Mutating a minibinder against a peptidase C39-like protein

The starting design is a 75-residue minibinder, built from a helix and several strands, with no well-defined position on its target, a peptidase C39-like domain-containing protein from Betaproteobacteria. All structures and outcomes here are computed predictions, and none is measured.

Target: MEATVASIILREPDFIRQTKMNSCWYACLKMLLKWHAGSSTINDDTVSGLASHWTPRSYDEIPQAFRSTNNLRFEDRNFASTDEIAAFLKQNGPFMGGGKVGKFFIGKRRFGHAILIYGVMPDGHILHHDPTLGAHCTIKGDNYLRLQDGERMYYTSNPRVEIEAMGS

Starting design: SKKIKDKEIYFDAEGVPEELLFEVMQAAFETVLEHVDFDDPDYEGVEEFEFKGFFIEIRYDGEEVIVDIKKIENQ

Folding the sequences together gives this model.
């Protein structure tokens, strides 16, 4: 039997579109938190003290109360393979990935962006929501691995992971 | 099941001074989000407006958003 690529598709996060050019991080964070806790505690203006147009440059810029209340975790980590991404999703739930992972260009230059990753498809594509382009986006696994920036990887420390069955 | 999307946004901001770039692109980006229906497979359109001495044209052909930003001369 030939080796198979690990695959997993989590319960689909509810999609939330960003409202400002620099708020992709905030939209991804709302989708992440809603996935774990539900929607009743999140609104754009007041939840956890974050403004809808704010994008922190580092974990330390996120208010400590927000991080503690939401069990927000940061890992300075680049994944080495899509199998590692699949294993991470299985253990932790969705995560916000950063880097030049969006499809935004200024001239020939790819723009930095944040996306919410919730699956690795059987063909190795990374299933995600893009807070600008919409739900159910994909990026080839090798492209994601090349474009990722581990300094912007966020997840929650105590997820309840619900896995829908997919082919292996 | 849900559709999988593979769409791109291109900004041609040649000639926009560095100190104005973010502000001009923010205005263009907000207009894209307001007018482009990424979820409508039949939507196509062009939006045009002026902002801080620049003429901004946003064109969506169902696959790509192209934002063209040009300095307004002799106005």
């Amino acid at each position: 039997m030939e080796a198979t690529v690990a695959s997993i598709i989590l319960r689909e996060p509810d999609f939330i579109r960003q409202t400002k050019m620099n708020s992709c991080w905030y939209a991804c964070l709302k989708m992440l938190l809603k996935w774990h806790a539900g929607s009743s505690t999140i609104n754009d203006d007041t939840v956890s003290g974050l403004a809808s147009h704010w994008t922190p440059r580092s974990y330390d810029e996120i208010p400590q109360a927000f991080r503690s209340t939401n069990n927000l975790r940061f890992e300075d980590r680049n994944f080495a393979s899509t199998d590692e991404i699949a294993a991470f999703l299985k253990q932790n739930g969705p995560f916000m990935g950063g880097g030049k992972v969006g499809k935004f260009f200024i001239g020939k230059r790819r723009f930095g962006h944040a996306i919410l990753i919730y699956g690795v498809m059987p063909d190795g594509h990374i299933l995600h929501h893009d807070p600008t382009l919409g739900a159910h986006c994909t990026i080839k696994g090798d492209n994601y691995l090349r474009l990722q920036d581990g300094e912007r990887m966020y997840y929650t420390s105590n997820p309840r992971v619900e896995i829908e069955a997919m082919g292996s | 099941s849900k559709k999988i999307k593979d769409k791109e946004i291109y900004f041609d901001a040649e000639g926009v001074p560095e100190e104005l770039l973010f502000e001009v692109m923010q205005a263009a980006f907000e207009t894209v989000l307001e007018h482009v229906d990424f979820d409508d497979p039949d939507y196509e359109g062009v939006e045009e407006f002026e902002f801080k001495g620049f003429f901004i044209e946003i064109r969506y052909d169902g696959e790509e958003v192209i934002v063209d930003i040009k300095k307004i001369e002799n106005q």

Each mutant is made from and compared with the template, the best design so far. Mutations always refer to the binder.

K2S, D6S, F29Q and D39E change three loop residues and the helix's Phe29, none with a known partner. The prediction is a regression from the template. The mutant has no reliable placement to explain why.

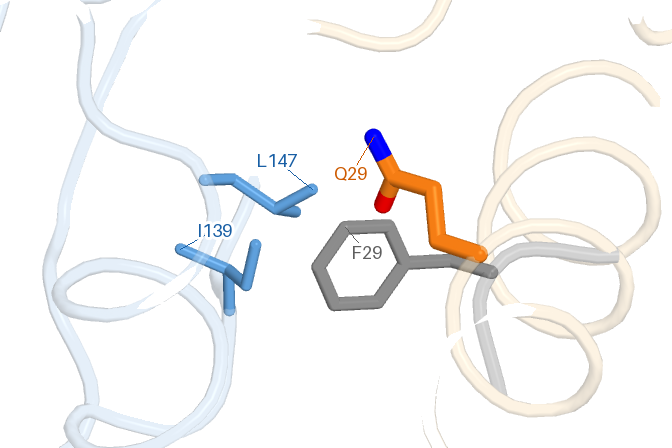
F29Q near target Ile139 and Leu147, with the old binder laid onto the new pose, the old side chain gray, the new one orange and target residues blue. Only one of the repeated predictions is pictured each time, with dashes for its possible hydrogen bonds; the text counts only contacts that most of the models share.

K2R, Y10L, E30L and L33V alter a loop lysine, a first-strand tyrosine and two helix residues, all without assigned contacts. The predicted binding outlook is negative. Valine suits helices less well than leucine, which may contribute.

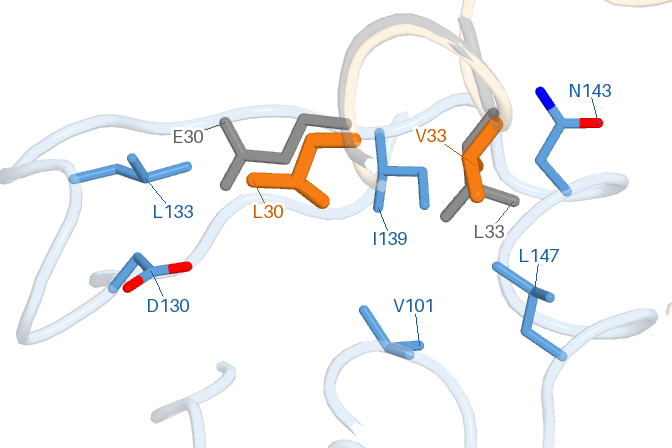
L33V and E30L, old binder overlaid on the new pose, with target Val101, Asp130, Leu133 and Ile139.

K7Y puts an aromatic ring in place of a loop lysine whose partners are unresolved. It is predicted to weaken binding. The docking stays uncertain, so this tyrosine alone appears unable to anchor the binder.

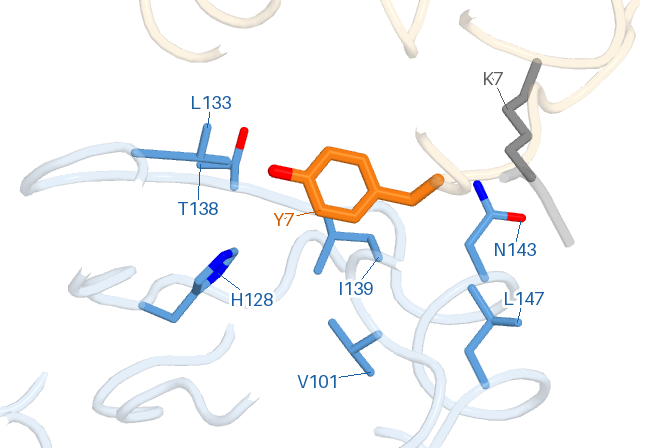
K7Y, old binder overlaid on the new pose, with target His128, Leu133, Thr138 and Ile139.

D6E, Q26A, F38L and D39L lengthen one loop acid, trim a helix glutamine and put leucines at two adjacent loop positions, none with defined contacts. With these present, the binder's hold is expected to loosen. No clear interface emerges to show which is responsible.

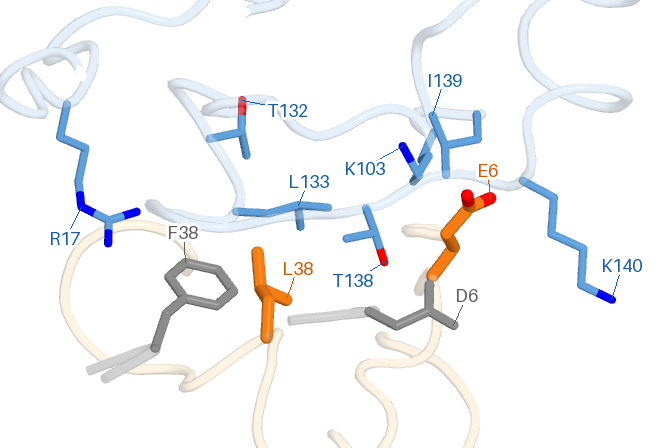
D6E and F38L with target Arg17, Lys103, Thr132 and Leu133.

K5M, K7E, M25H and D39N replace three charged loop residues and the helix's Met25, whose target neighbours are unknown. Our model estimates that they diminish binding. The placement remains doubtful, though a more polar side chain at position 25 could be one cost.

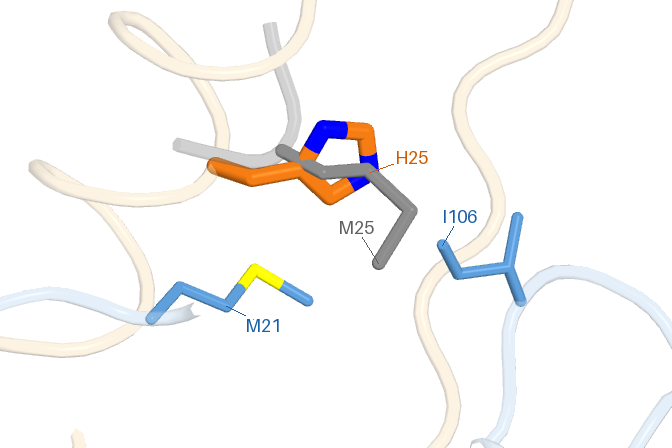
M25H with target Met21 and Ile106.

K2P replaces a flexible lysine near the amino terminus, again with no established partner. Swap it in and the design is predicted to bind much like the template. Proline restricts the backbone, but that alone does not settle the binder on the target.

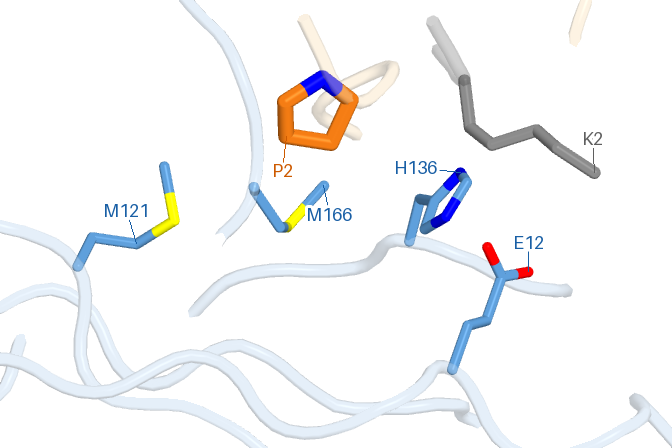
K2P with target Glu12, Met121, His136 and Met166.

N74D adds a negative charge near the carboxyl terminus, where Asn74 has no identified contact. The computed result is essentially no change from the template. The binder is still unplaced, and its tail may simply matter little.

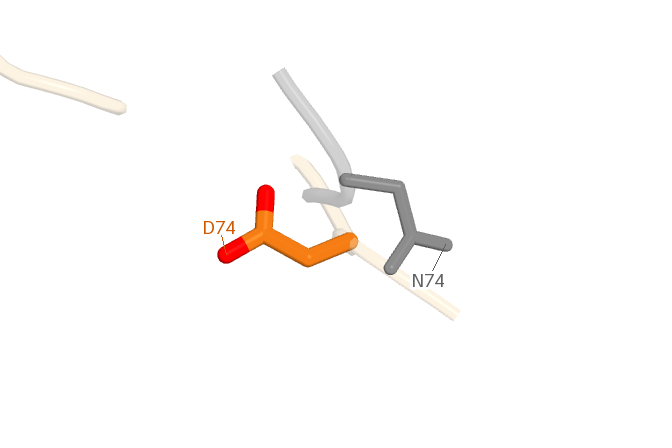
N74D, with no target residue close enough to draw.

K5Y, I9M, V16E and F29W alter two loop residues, the first strand and the helix, all without dependable contacts. The predicted binding outlook is neutral. No definite docking appears. Positions 9 and 29 keep their hydrophobic and aromatic character, respectively, which may make those mutations tolerable, although opposing effects could also cancel.

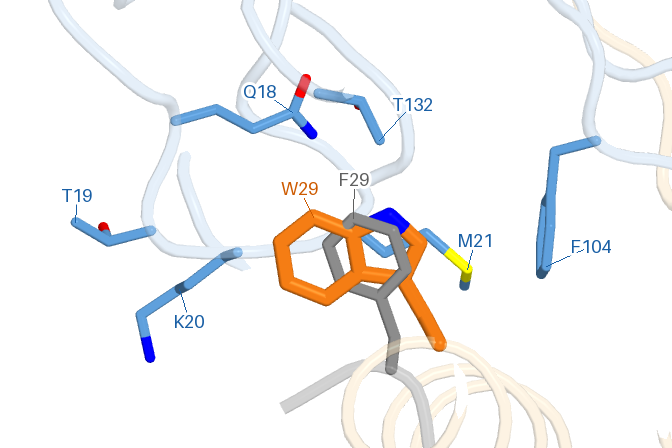
F29W with target Gln18, Thr19, Lys20 and Met21.

I4A, F11L, F29L and E30P shrink three hydrophobic side chains and put proline in the helix, at sites with no known partners. They are predicted to weaken binding. There is no trustworthy interface to inspect, but proline lacks the amide hydrogen that a helix needs and may distort it.

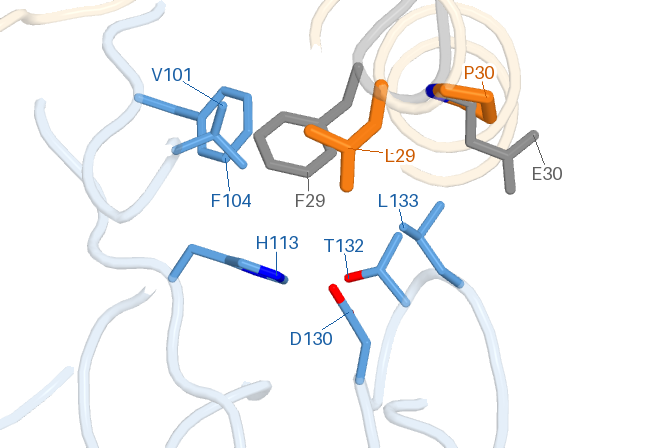
F29L and E30P, old binder overlaid on the new pose, with target Val101, Phe104, His113 and Leu133.

I4V, F11W, F22I and D39A shorten two loop residues, enlarge a strand ring and remove a helix ring, none of them reliably placed against the target. Provided all four are present, the modelled hold loosens. The binding site stays ambiguous, leaving the loss unexplained.

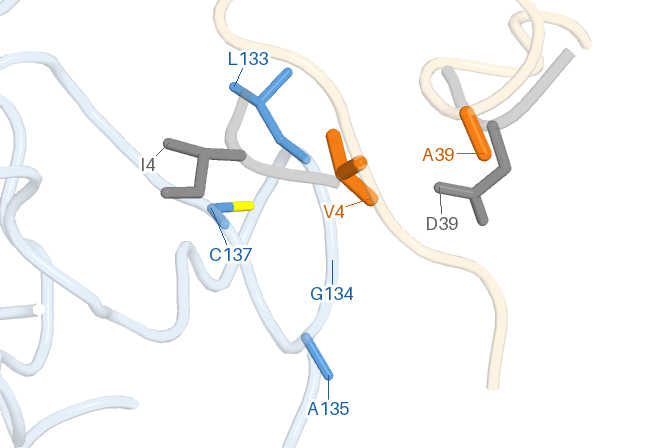
I4V and D39A, old binder overlaid on the new pose, with target Leu133, Gly134, Ala135 and Cys137.

K3N, I9W, F29Q and D39A remove two loop charges, enlarge a strand residue and make a helix position polar. The old contacts are undetermined. Our model estimates that binding diminishes. The new contacts are no clearer, but every mutant so far that loses the ring at position 29 fares worse. The same is true of replacing Asp39, and neither change is isolated.

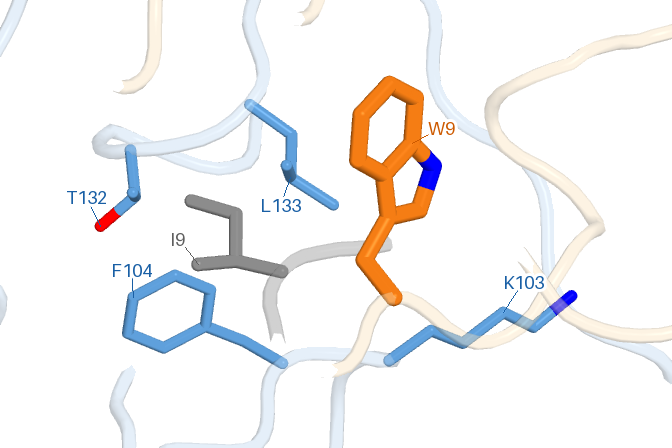
I9W with target Lys103, Phe104, Thr132 and Leu133.

K2P, K3R, K7Y and M25L replace three lysines in the amino-terminal loop and the helix methionine, none with an assigned partner. Swap them in and the design ends up a far stronger predicted binder, which becomes the template.

The binder now has a definite position. Its Pro2 rests against target Met121 and Leu127, and the backbone of its Arg3 hydrogen-bonds to the backbones of target His136 and Thr138. Binder Tyr7 lies on target Leu133, while binder Leu25 meets target Met21. Nonpolar contacts from both loop and helix plausibly work together to fix one orientation. Since K2P alone is neutral and K7Y alone is unfavorable, the gain seems to need K3R, M25L or some combination of the four mutations. The bonds from Arg3 use its main chain, so they do not establish a need for arginine.

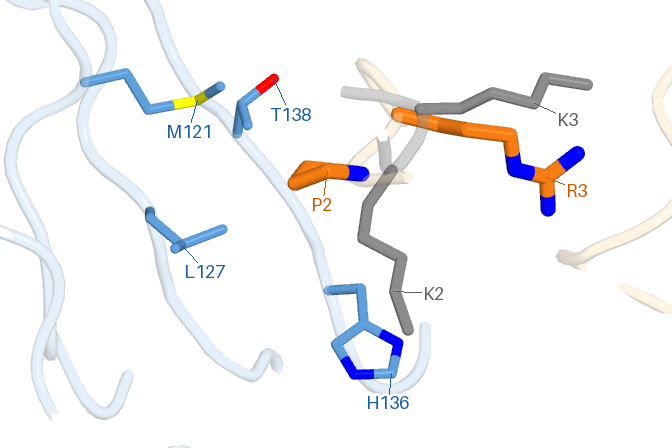
K2P and K3R, old binder overlaid on the new pose, with target Met121, Leu127, His136 and Thr138.

Y43N exchanges a loop tyrosine that makes no persistent target contact for a small polar residue. The prediction is an improvement on the template, and the mutation is carried forward. Asn43 makes no lasting contact either, but binder Leu25 now also reaches target Ile106. The benefit is probably indirect, perhaps through an adjustment in how the helix sits.

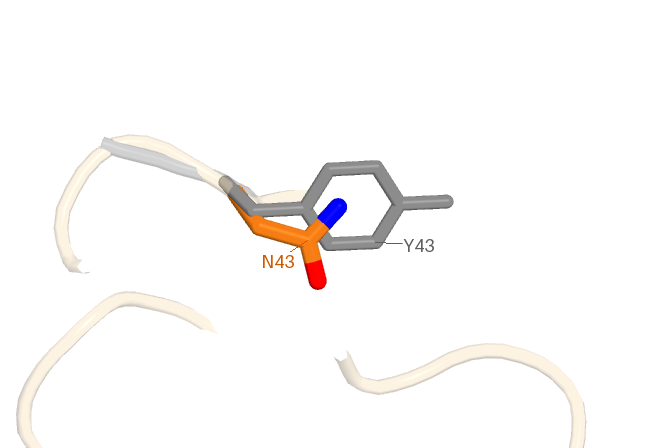
Y43N, with no target residue close enough to draw.

F11H, D40N, D61N and V67S come next. Binder Phe11 presses against target Met21 and Ile106 and forms backbone hydrogen bonds with target Phe105 and Gly107. Asp40 in a binder loop, Asp61 in the third strand and Val67 in the fourth have no consistent target partners. The predicted binding outlook is positive, and this mutant becomes the template.

His11 keeps the backbone bonds but loses the side-chain packing, while binder Phe22 gains contact with target Met21. The other three positions still do not engage the target. Strand pairing may matter more at position 11 than a hydrophobic ring, with Phe22 partly taking over the packing. Removing two negative charges could also help, so no single mutation can take the credit.

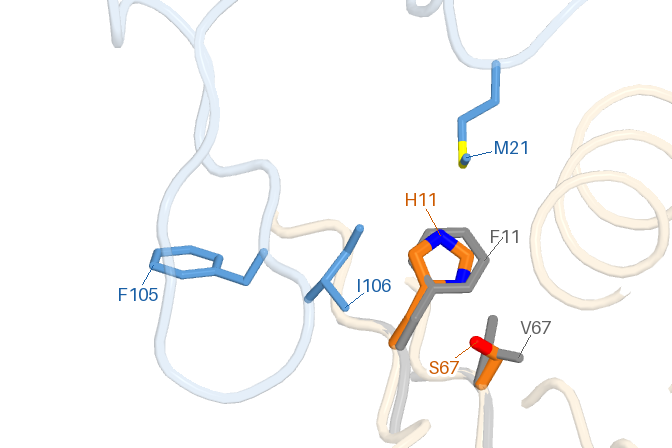
F11H and V67S with target Met21, Phe105 and Ile106.

I9A shortens a first-strand isoleucine that sits against target Phe104 and pairs through its backbone with target Lys103 and Phe105. It is predicted to weaken binding greatly, and the template is kept. Ala9 retains the backbone bonds but no longer reaches Phe104. Binder Ile4 also loses contact with target His125, and binder Glu8 with target Phe105. The likely reason is that a methyl group cannot cover the aromatic ring as isoleucine does, leaving the neighbouring binder segment less firmly seated.

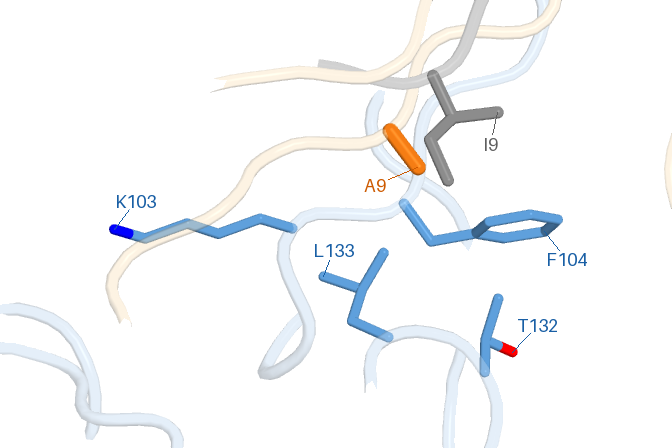
I9A with target Lys103, Phe104, Thr132 and Leu133.

The best design overall carries K2P, K3R, K7Y, F11H, M25L, D40N, Y43N, D61N and V67S. It has a confidently modelled interface and is predicted to bind far better than the starting design.

Final design: SPRIKDYEIYHDAEGVPEELLFEVLQAAFETVLEHVDFDNPDNEGVEEFEFKGFFIEIRYNGEEVISDIKKIENQ

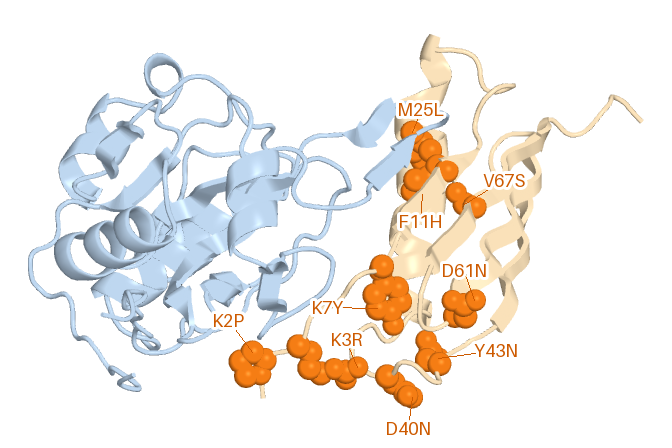
The whole final complex, with the target pale blue, the binder pale orange and side chains that differ from the start as orange spheres.

The predictions favor a binder whose first strand pairs with target residues Lys103 to Gly107, through the backbones of binder positions 9 and 11. Position 9 also wants a substantial hydrophobic side chain against target Phe104. Isoleucine serves well and alanine poorly, while methionine appears only in a neutral combination and tryptophan in an unfavorable one. Position 11 accepts histidine. Alongside, binder Glu8 and Tyr10 lie against target Phe105, and acidic binder Asp6 forms a salt bridge with target Lys103.

In the amino-terminal loop, the favored design combines nonpolar packing with hydrogen bonds to the target backbone. Binder Pro2 covers target Met121 and Leu127, Arg3 pairs with target His136 and Thr138, and Ile4 touches target His125. Binder Lys5 bonds to the backbones of target Leu133 and Ala135. Tyr7 is retained, but its earlier contact is not among those of the final interface.

On the helix, the predictions favor a mostly hydrophobic face. Binder Phe22, Leu25 and Phe29 surround target Met21, while polar Gln26 bonds to the backbones of target Thr19 and Met21. Binder Leu33 meets target Arg17, and Phe38 in the following loop meets target Leu133. The clearest thing to avoid is cutting position 9 down to alanine. Losing the ring at 29, or placing histidine at 25 or proline at 30, also looks unfavorable, though that evidence comes only from combined mutations in designs whose docking is uncertain.